Side-chain changes in a minibinder for a Campylobacter XRE family regulator

The target is an XRE family transcriptional regulator from Campylobacter, possibly a single domain of it. The binding site spans helices and loops, with aromatic side chains set among charged ones.

Target sequence: MENLKWKLSKSLKTAMRQKDIDTFTLAKIAEETYAKAHANNDLDVRQEVFKVIDEYASEVNLEILDLVCKILGSSIKFGESGDF

The starting design is a helical minibinder of 93 residues: SDDAAFDAFAEILHPLLDEAAKARVGEALTALGRDRTGSPEEKAREVLETILRVADPEARRILEAREPELERLAVRSVRYKEALTEETRRRAQ

Predicted complex (target, then binder):
């Protein structure tokens, strides 16, 4: 609810630090991975990644969120404990 | 780093602004990062003005007391958003 996106973004950034992956590297990996799975490339994957990790962004593409979590090796927990 | 400053800036604002106010600050940061004119310092002043305009009186008092710290973080937050925009432009060209 009010803090869910905030906690998600912080959890993802923690995982990025642990793996030594910066924002641009994450976006590049996500874009390349997405392109392999999708013949149509009209989605701006890098911008969707920036929104996923941006604490202020309220809307995220769930497919890109899932992809980011897989790249970082992170599990997402919604609603149960409030942890991400 | 500018990424860390962006997070620190958001962390200070999070308990002081409601969700609508935070959304407006986020929109301002994104728009100013895309704006090709003005210095990061000028843009940071615009962000701070937005923050003080959307904060309730108690939050405004707290934020004004920390204005020098917030200004330094705002400059770096703007630079972070500019870097994201610049990366997107290079890829598109």
């Amino acid at each position: 609810m009010e803090n869910l996106k905030w906690k998600l973004s912080k959890s993802l950034k923690t995982a990025m630090r642990q793996k030594d992956i910066d924002t641009f590297t994450l976006a590049k990996i996500a874009e390349e991975t997405y392109a392999k799975a999708h013949a149509n490339n009209d989605l701006d994957v890098r911008q969707e990644v920036f929104k996923v990790i941006d604490e202020y962004a309220s809307e995220v593409n769930l497919e890109i969120l899932d992809l980011v979590c897989k790249i970082l090796g992170s599990s997402i927990k919604f609603g149960e404990s409030g942890d991400f | 780093s500018d990424d860390a400053a962006f997070d620190a800036f958001a962390e200070i604002l999070h308990p002081l602004l409601d969700e609508a106010a935070k959304a407006r600050v986020g929109e301002a940061l994104t728009a100013l990062g895309r704006d090709r004119t003005g210095s990061p310092e000028e843009k940071a002043r615009e962000v701070l003005e937005t923050i003080l305009r959307v904060a309730d009186p108690e939050a405004r008092r707290i934020l004004e007391a920390r204005e020098p710290e917030l200004e330094r973080l705002a400059v770096r937050s703007v630079r972070y958003k500019e870097a994201l925009t610049e990366e997107t432009r290079r890829r598109a060209q």

The binder's first two helices meet Trp6, Lys10, Lys13 and Tyr56 of the target, while its fourth helix lies against the target's Phe24, Phe50, Arg46 and Asp54. All structures and outcomes here are computed predictions, and real binding may differ. Each candidate is made from the current lead, initially the starting design, and compared with it.

What happens with leucine in place of Tyr80 and asparagine in place of Lys81? The candidate ranks far lower. In the current lead, these fourth-helix residues make a hydrogen bond to target Thr23 and a salt bridge to target Asp54, respectively. Leucine has no hydroxyl and asparagine no charge, so either loss could matter, but the model cannot place this candidate reliably.

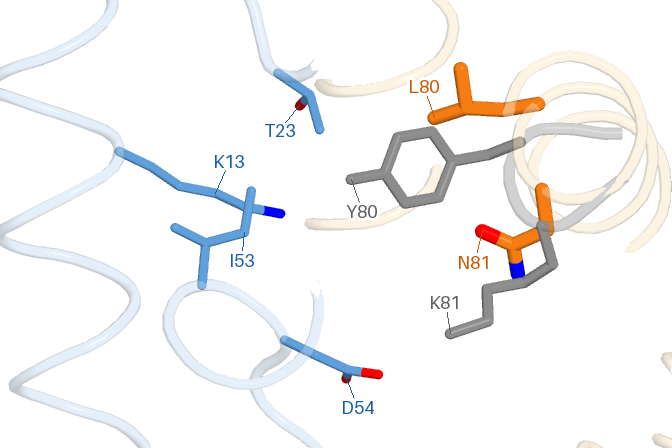
Leucine in place of Tyr80 and asparagine in place of Lys81, laid onto the earlier pose, with old side chains gray, new ones orange, and target Lys13, Thr23, Ile53 and Asp54 blue. In every panel, a dashed line is a polar contact in that particular model; the text counts only contacts that most of the models share.

How does the first helix take arginine in place of Glu11? By the model, this design is less likely to bind. Glu11 rests against target Trp6 and pairs with target Lys10. The new binding arrangement is uncertain, but reversing the charge plausibly turns attraction to that lysine into repulsion.

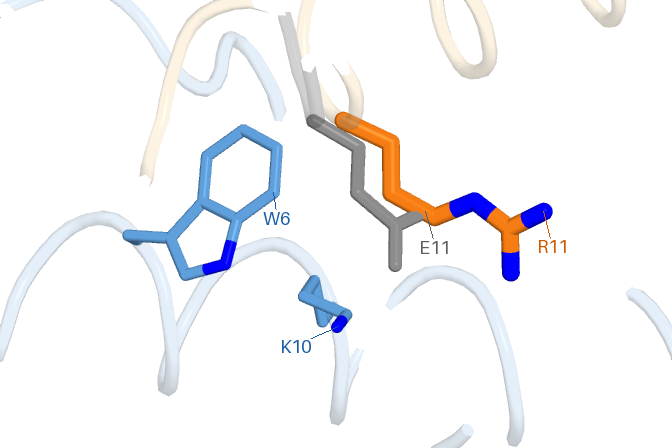
Arginine in place of Glu11, beside target Trp6 and Lys10.

What about aspartate in place of Leu29 and proline in place of Leu84? The ranking drops sharply. Leu29, in the second helix, touches target Tyr56, and Leu84 lies against target Phe24 and Phe50. No dependable complex emerges. A charge in a nonpolar contact and a proline within a helix are both credible causes.

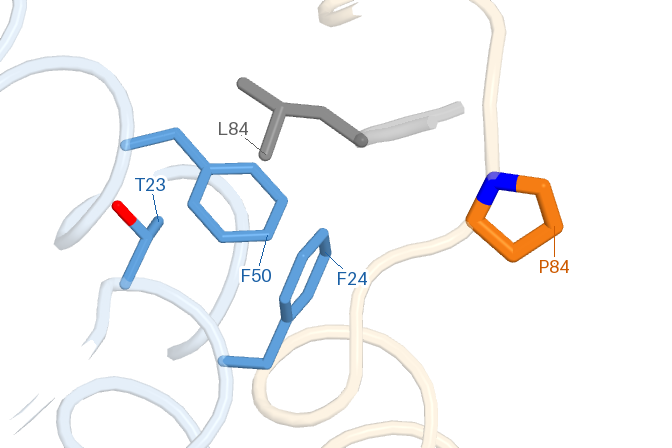
Proline in place of Leu84, laid onto the earlier pose near target Thr23, Phe24 and Phe50.

How do alanine in place of Pro15 and tyrosine in place of Lys22 fare? The model finds binding much less likely. Pro15 has no stable contact with the target, and Lys22 only grazes target Asn3 and Tyr56. Such sparse contacts do not explain the result, and the candidate's own placement is unresolved.

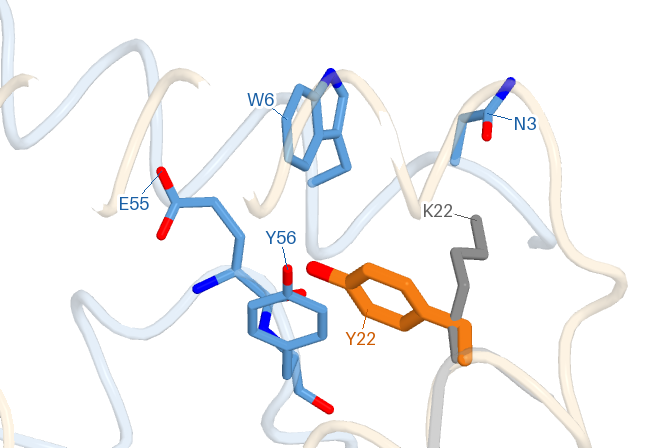
Tyrosine in place of Lys22, laid onto the earlier pose near target Asn3, Trp6, Glu55 and Tyr56.

What follows from proline in place of Ala10 and leucine in place of Val25? This pair ranks far below the current lead. The small Ala10 nestles among target Trp6, Glu55 and Tyr56, and Val25 meets the same tyrosine. Proline may distort the first helix and leucine may crowd the ring, though there is no trustworthy pose to check either idea.

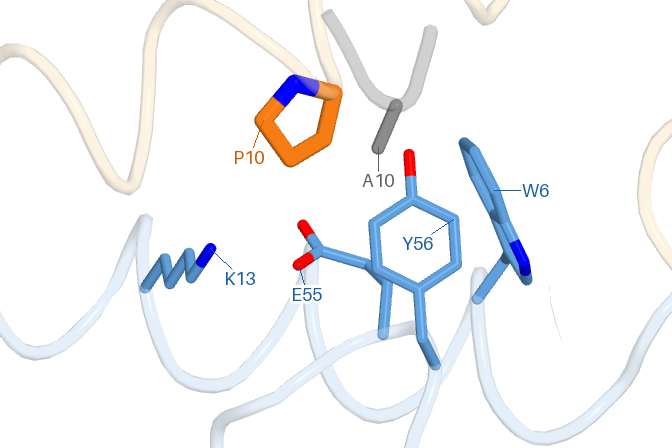
Proline in place of Ala10, with target Trp6, Lys13, Glu55 and Tyr56.

What does aspartate in place of Glu87 do? The candidate ranks higher and becomes the current lead. Both acids sit against target Phe24 and form a salt bridge with target Arg46. Aspartate is one carbon shorter and may give up less flexibility to make that pairing, but the contacts themselves reveal no reason for the gain.

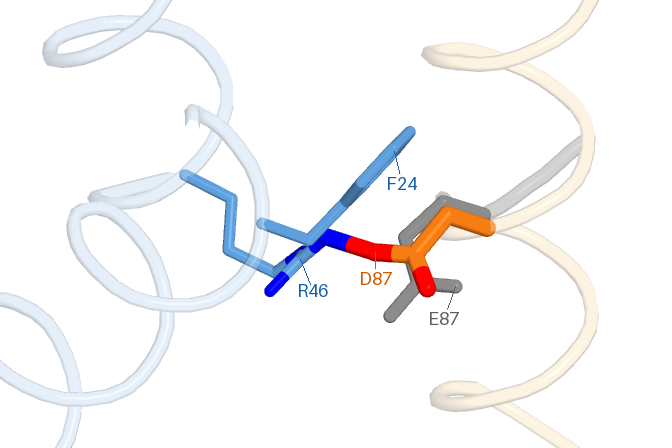
Aspartate in place of Glu87, beside target Phe24 and Arg46.

Where do aspartate in place of Glu19 and phenylalanine in place of Leu84 leave the design? It is predicted to be less likely to bind. Glu19 hydrogen-bonds to target Asn3, which the shorter aspartate hardly reaches. Phenylalanine keeps leucine's contacts with target Thr23, Phe24 and Phe50. Elsewhere, binder Asp87 gains contact with target Phe50, while binder Asp7 and Ala10 lose target Arg17 and Glu55, respectively. Either change could contribute.

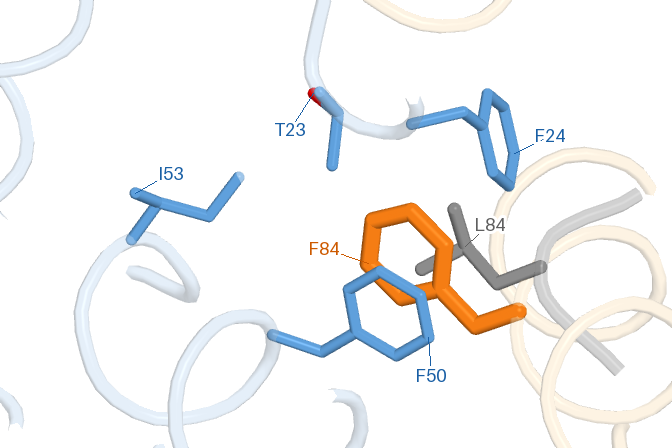
Phenylalanine in place of Leu84, with target Thr23, Phe24, Phe50 and Ile53.

And phenylalanine in place of Leu84 by itself? It ranks far lower. Leucine fits against target Thr23, Phe24 and Phe50, whereas the model settles on no convincing complex with phenylalanine. Both are hydrophobic, which suggests that size and shape matter on this patch.

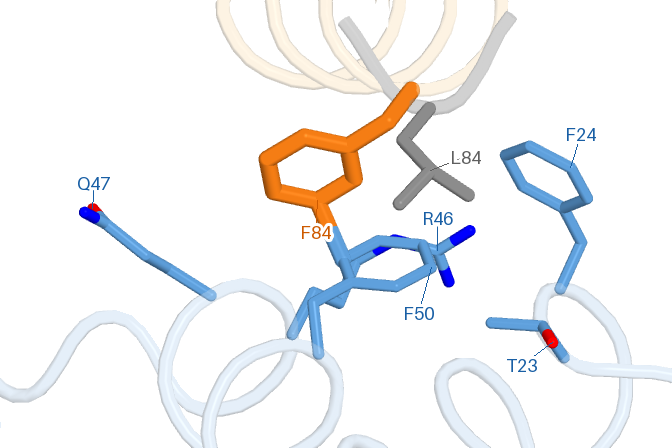
Phenylalanine in place of Leu84, with target Thr23, Phe24, Arg46, Gln47 and Phe50.

What comes of glutamate in place of Asp3 and leucine in place of Phe9? Binding becomes more likely by the model, and both first-helix changes are carried forward. Glu3 keeps the salt bridge to target Lys13 and adds a hydrogen bond to target Thr23, perhaps through its longer reach. Binder position 9 only brushes target Tyr56 with either side chain. Binder Phe6 and Asp7 lose contacts with target Glu55 and Arg17, respectively. Neither change can take sole credit.

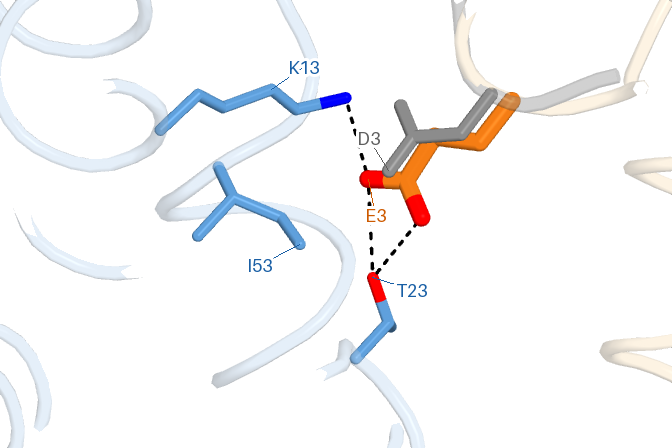
Glutamate in place of Asp3, near target Lys13, Thr23 and Ile53.

How does the design respond to phenylalanine in place of Leu9 and leucine in place of Ala83? It slips below the current lead. Before and after, binder position 9 skims target Tyr56 and position 83 skims target Phe24, so the contacts leave the drop unexplained.

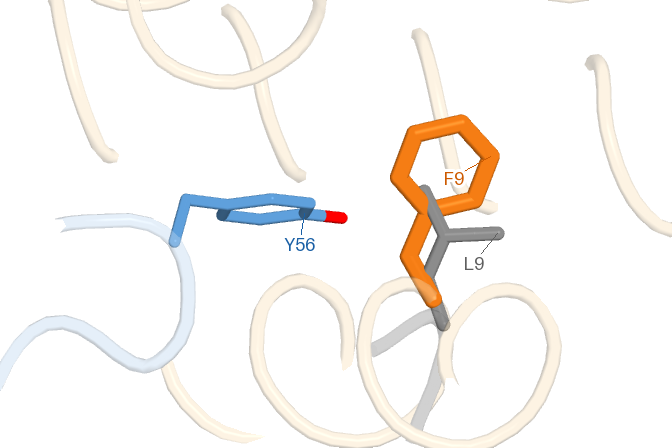
Phenylalanine in place of Leu9, beside target Tyr56.

What is the effect of asparagine in place of Arg34 and arginine in place of Ala92? This candidate ranks higher and takes over as the current lead. Binder position 34 gives up a faint contact with target Gln47. Near the end of the fourth helix, where alanine had no lasting partner, Arg92 forms a salt bridge with Asp44 in a target loop. That pairing is a plausible source of the gain, although the changes arrive together.

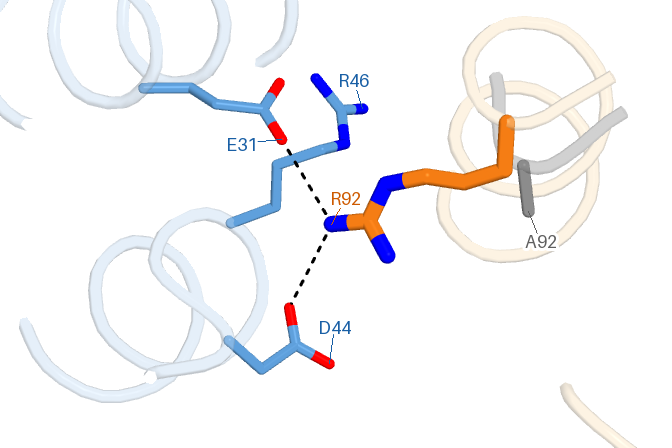
Arginine in place of Ala92, with target Glu31, Asp44 and Arg46.

What if the binder has arginine in place of Leu84 and tyrosine in place of Arg91? The model rates it far less likely to bind. Arg84 still meets target Phe24 and Phe50 and adds a salt bridge to target Asp54. Arg91 lies close to the target's positive Lys28 and Arg46, whereas tyrosine rests on target Glu31 and Arg46. These contacts look reasonable, but putting a charge against two aromatic rings may cost more in lost hydration than it returns.

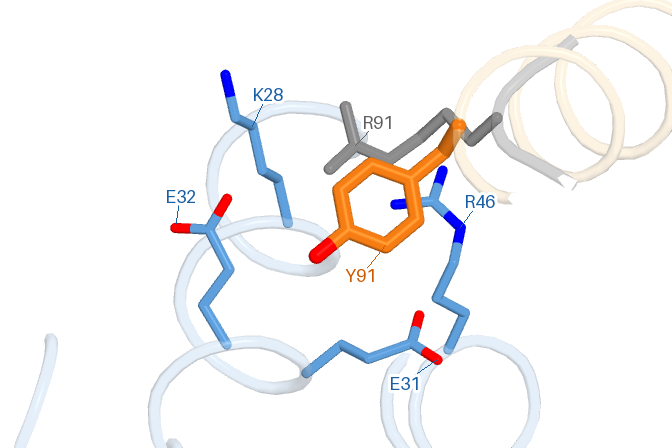
Tyrosine in place of Arg91, among target Lys28, Glu31, Glu32 and Arg46.

How do aspartate in place of Phe6 and glutamate in place of Ala83 compare with the current lead? They rank much lower. Phe6 lies against target Asp54 and Tyr56, while aspartate scarcely reaches target Glu55 and Tyr56. Binder position 83 remains marginal to target Phe24, and binder Glu3 loses its bridge to target Lys13. Trading a ring for a small acid beside an acidic loop probably removes packing and adds repulsion.

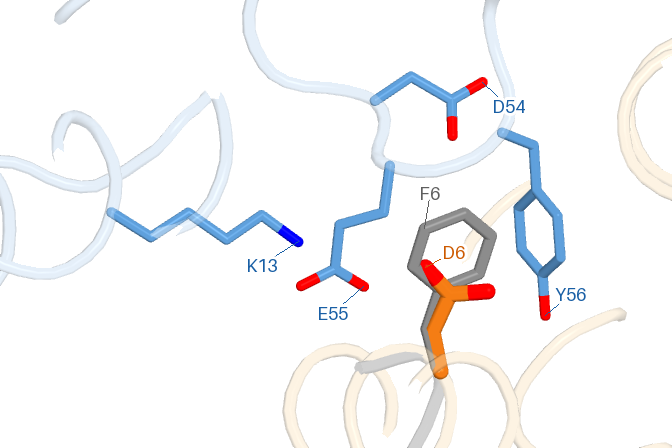
Aspartate in place of Phe6, with target Lys13, Asp54, Glu55 and Tyr56.

What results from alanine in place of Leu29 and glutamine in place of Arg92? The design is less likely to bind, according to the model. Alanine is too short to keep leucine's contact with target Tyr56, and neutral glutamine reduces the salt bridge with target Asp44 to a glancing touch. Either loss could account for the decline.

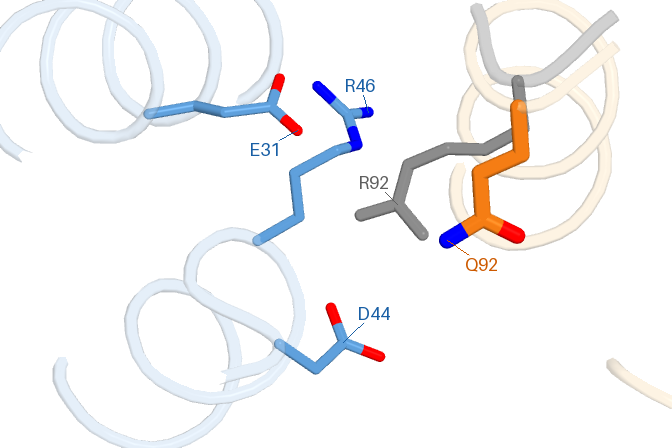
Glutamine in place of Arg92, near target Glu31, Asp44 and Arg46.

What about phenylalanine in place of both Lys22 and Leu84? The candidate ranks lower. Phe22 presses against target Trp6 and Tyr56, which lysine only grazed, and Phe84 adds target Gln47 to its contacts with target Phe24 and Phe50. However, binder Ala10 loses a backbone hydrogen bond to target Tyr56, binder Arg91 leaves target Lys28, and binder Glu19 approaches the like-charged target Glu2. The added bulk may shift the overall fit.

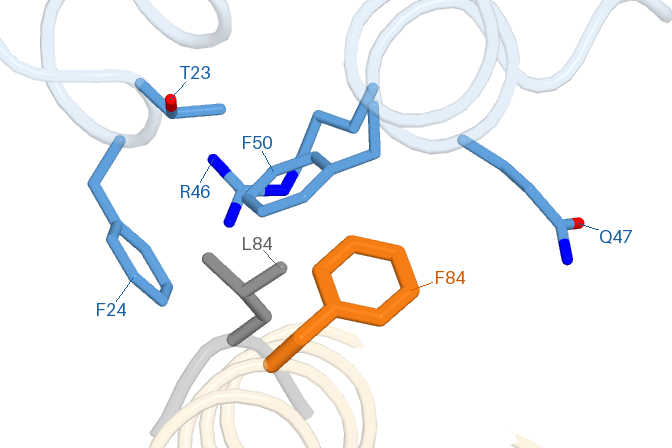
Phenylalanine in place of Leu84, beside target Thr23, Phe24, Arg46, Gln47 and Phe50.

How does a candidate with phenylalanine in place of Leu29 and arginine in place of Lys81 do? It falls far down the ranking. Binder position 29 still touches target Tyr56, and position 81 still pairs with target Asp54. Yet binder Phe6 and Arg91 lose contact with target Asp54 and Lys28, respectively, and binder Thr88 loses its hydrogen bond to target Arg46. Larger side chains of similar chemistry seem able to keep their partners while disturbing other contacts.

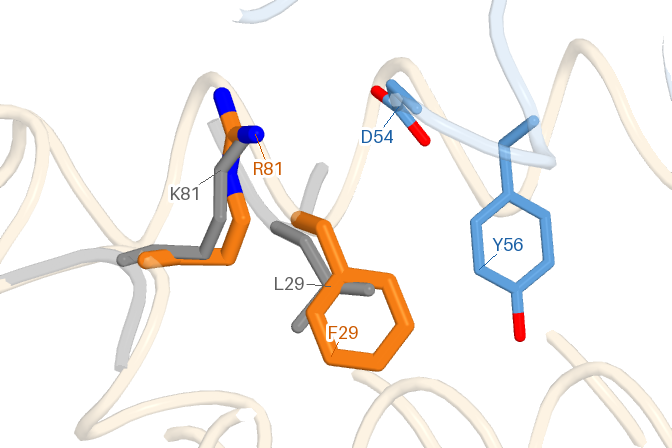
Phenylalanine in place of Leu29 and arginine in place of Lys81, with target Asp54 and Tyr56.

What does phenylalanine in place of Leu84 do alone in the current lead? It makes predicted binding far less likely. The ring reaches target Ala27 and Arg46 as well as Phe24 and Phe50, and binder Phe6 and Tyr80 gain contacts on that aromatic patch. Meanwhile, binder Glu3 and Lys81 lose their salt bridges to target Lys13 and Asp54, and binder Ala10 parts from target Trp6. Extra local packing apparently comes at the expense of the wider interface.

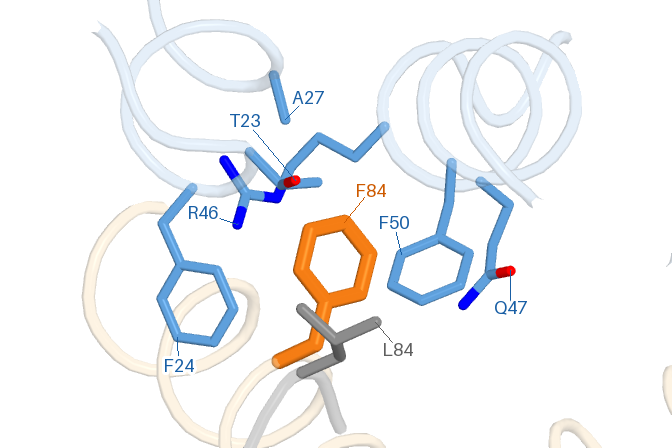
Phenylalanine in place of Leu84, with target Thr23, Phe24, Ala27, Arg46, Gln47 and Phe50.

The best design overall has glutamate in place of Asp3, leucine in place of Phe9, asparagine in place of Arg34, aspartate in place of Glu87 and arginine in place of Ala92. It ranks far higher than the starting design, and its interface is predicted with confidence.

Its sequence is: SDEAAFDALAEILHPLLDEAAKARVGEALTALGNDRTGSPEEKAREVLETILRVADPEARRILEAREPELERLAVRSVRYKEALTEDTRRRRQ

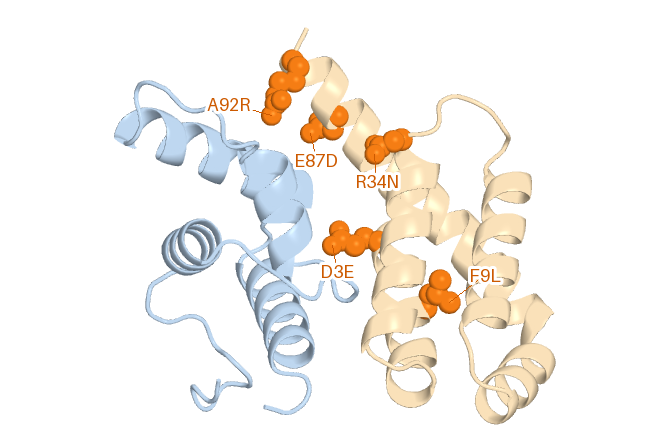
The whole final complex, with the target pale blue, the binder pale orange and side chains that differ from the start as orange spheres.

The predictions favor a binder that covers both aromatic patches with nonpolar side chains of fitting size. Around target Trp6 and Tyr56, the binder uses a ring at Phe6, a small residue at Ala10, aliphatic side chains at Leu13, Val25 and Leu29, and His14. Against target Phe24 and Phe50, leucine is preferred at binder position 84, where every candidate with a replacement ranks lower.

Around these patches, the predictions favor complementary charges: acids at binder positions 3 and 7 for target Lys13, an acid at 11 for target Lys10, lysine at 81 for target Asp54, aspartate at 87 for target Arg46, and arginine at 92 for target Asp44. The clearest things to avoid are phenylalanine at binder position 84 and arginine at 11, each tested alone. With less certainty, paired changes also argue against proline at 10 or 84, acids at 6 or 29, and extra bulk next to target Tyr56.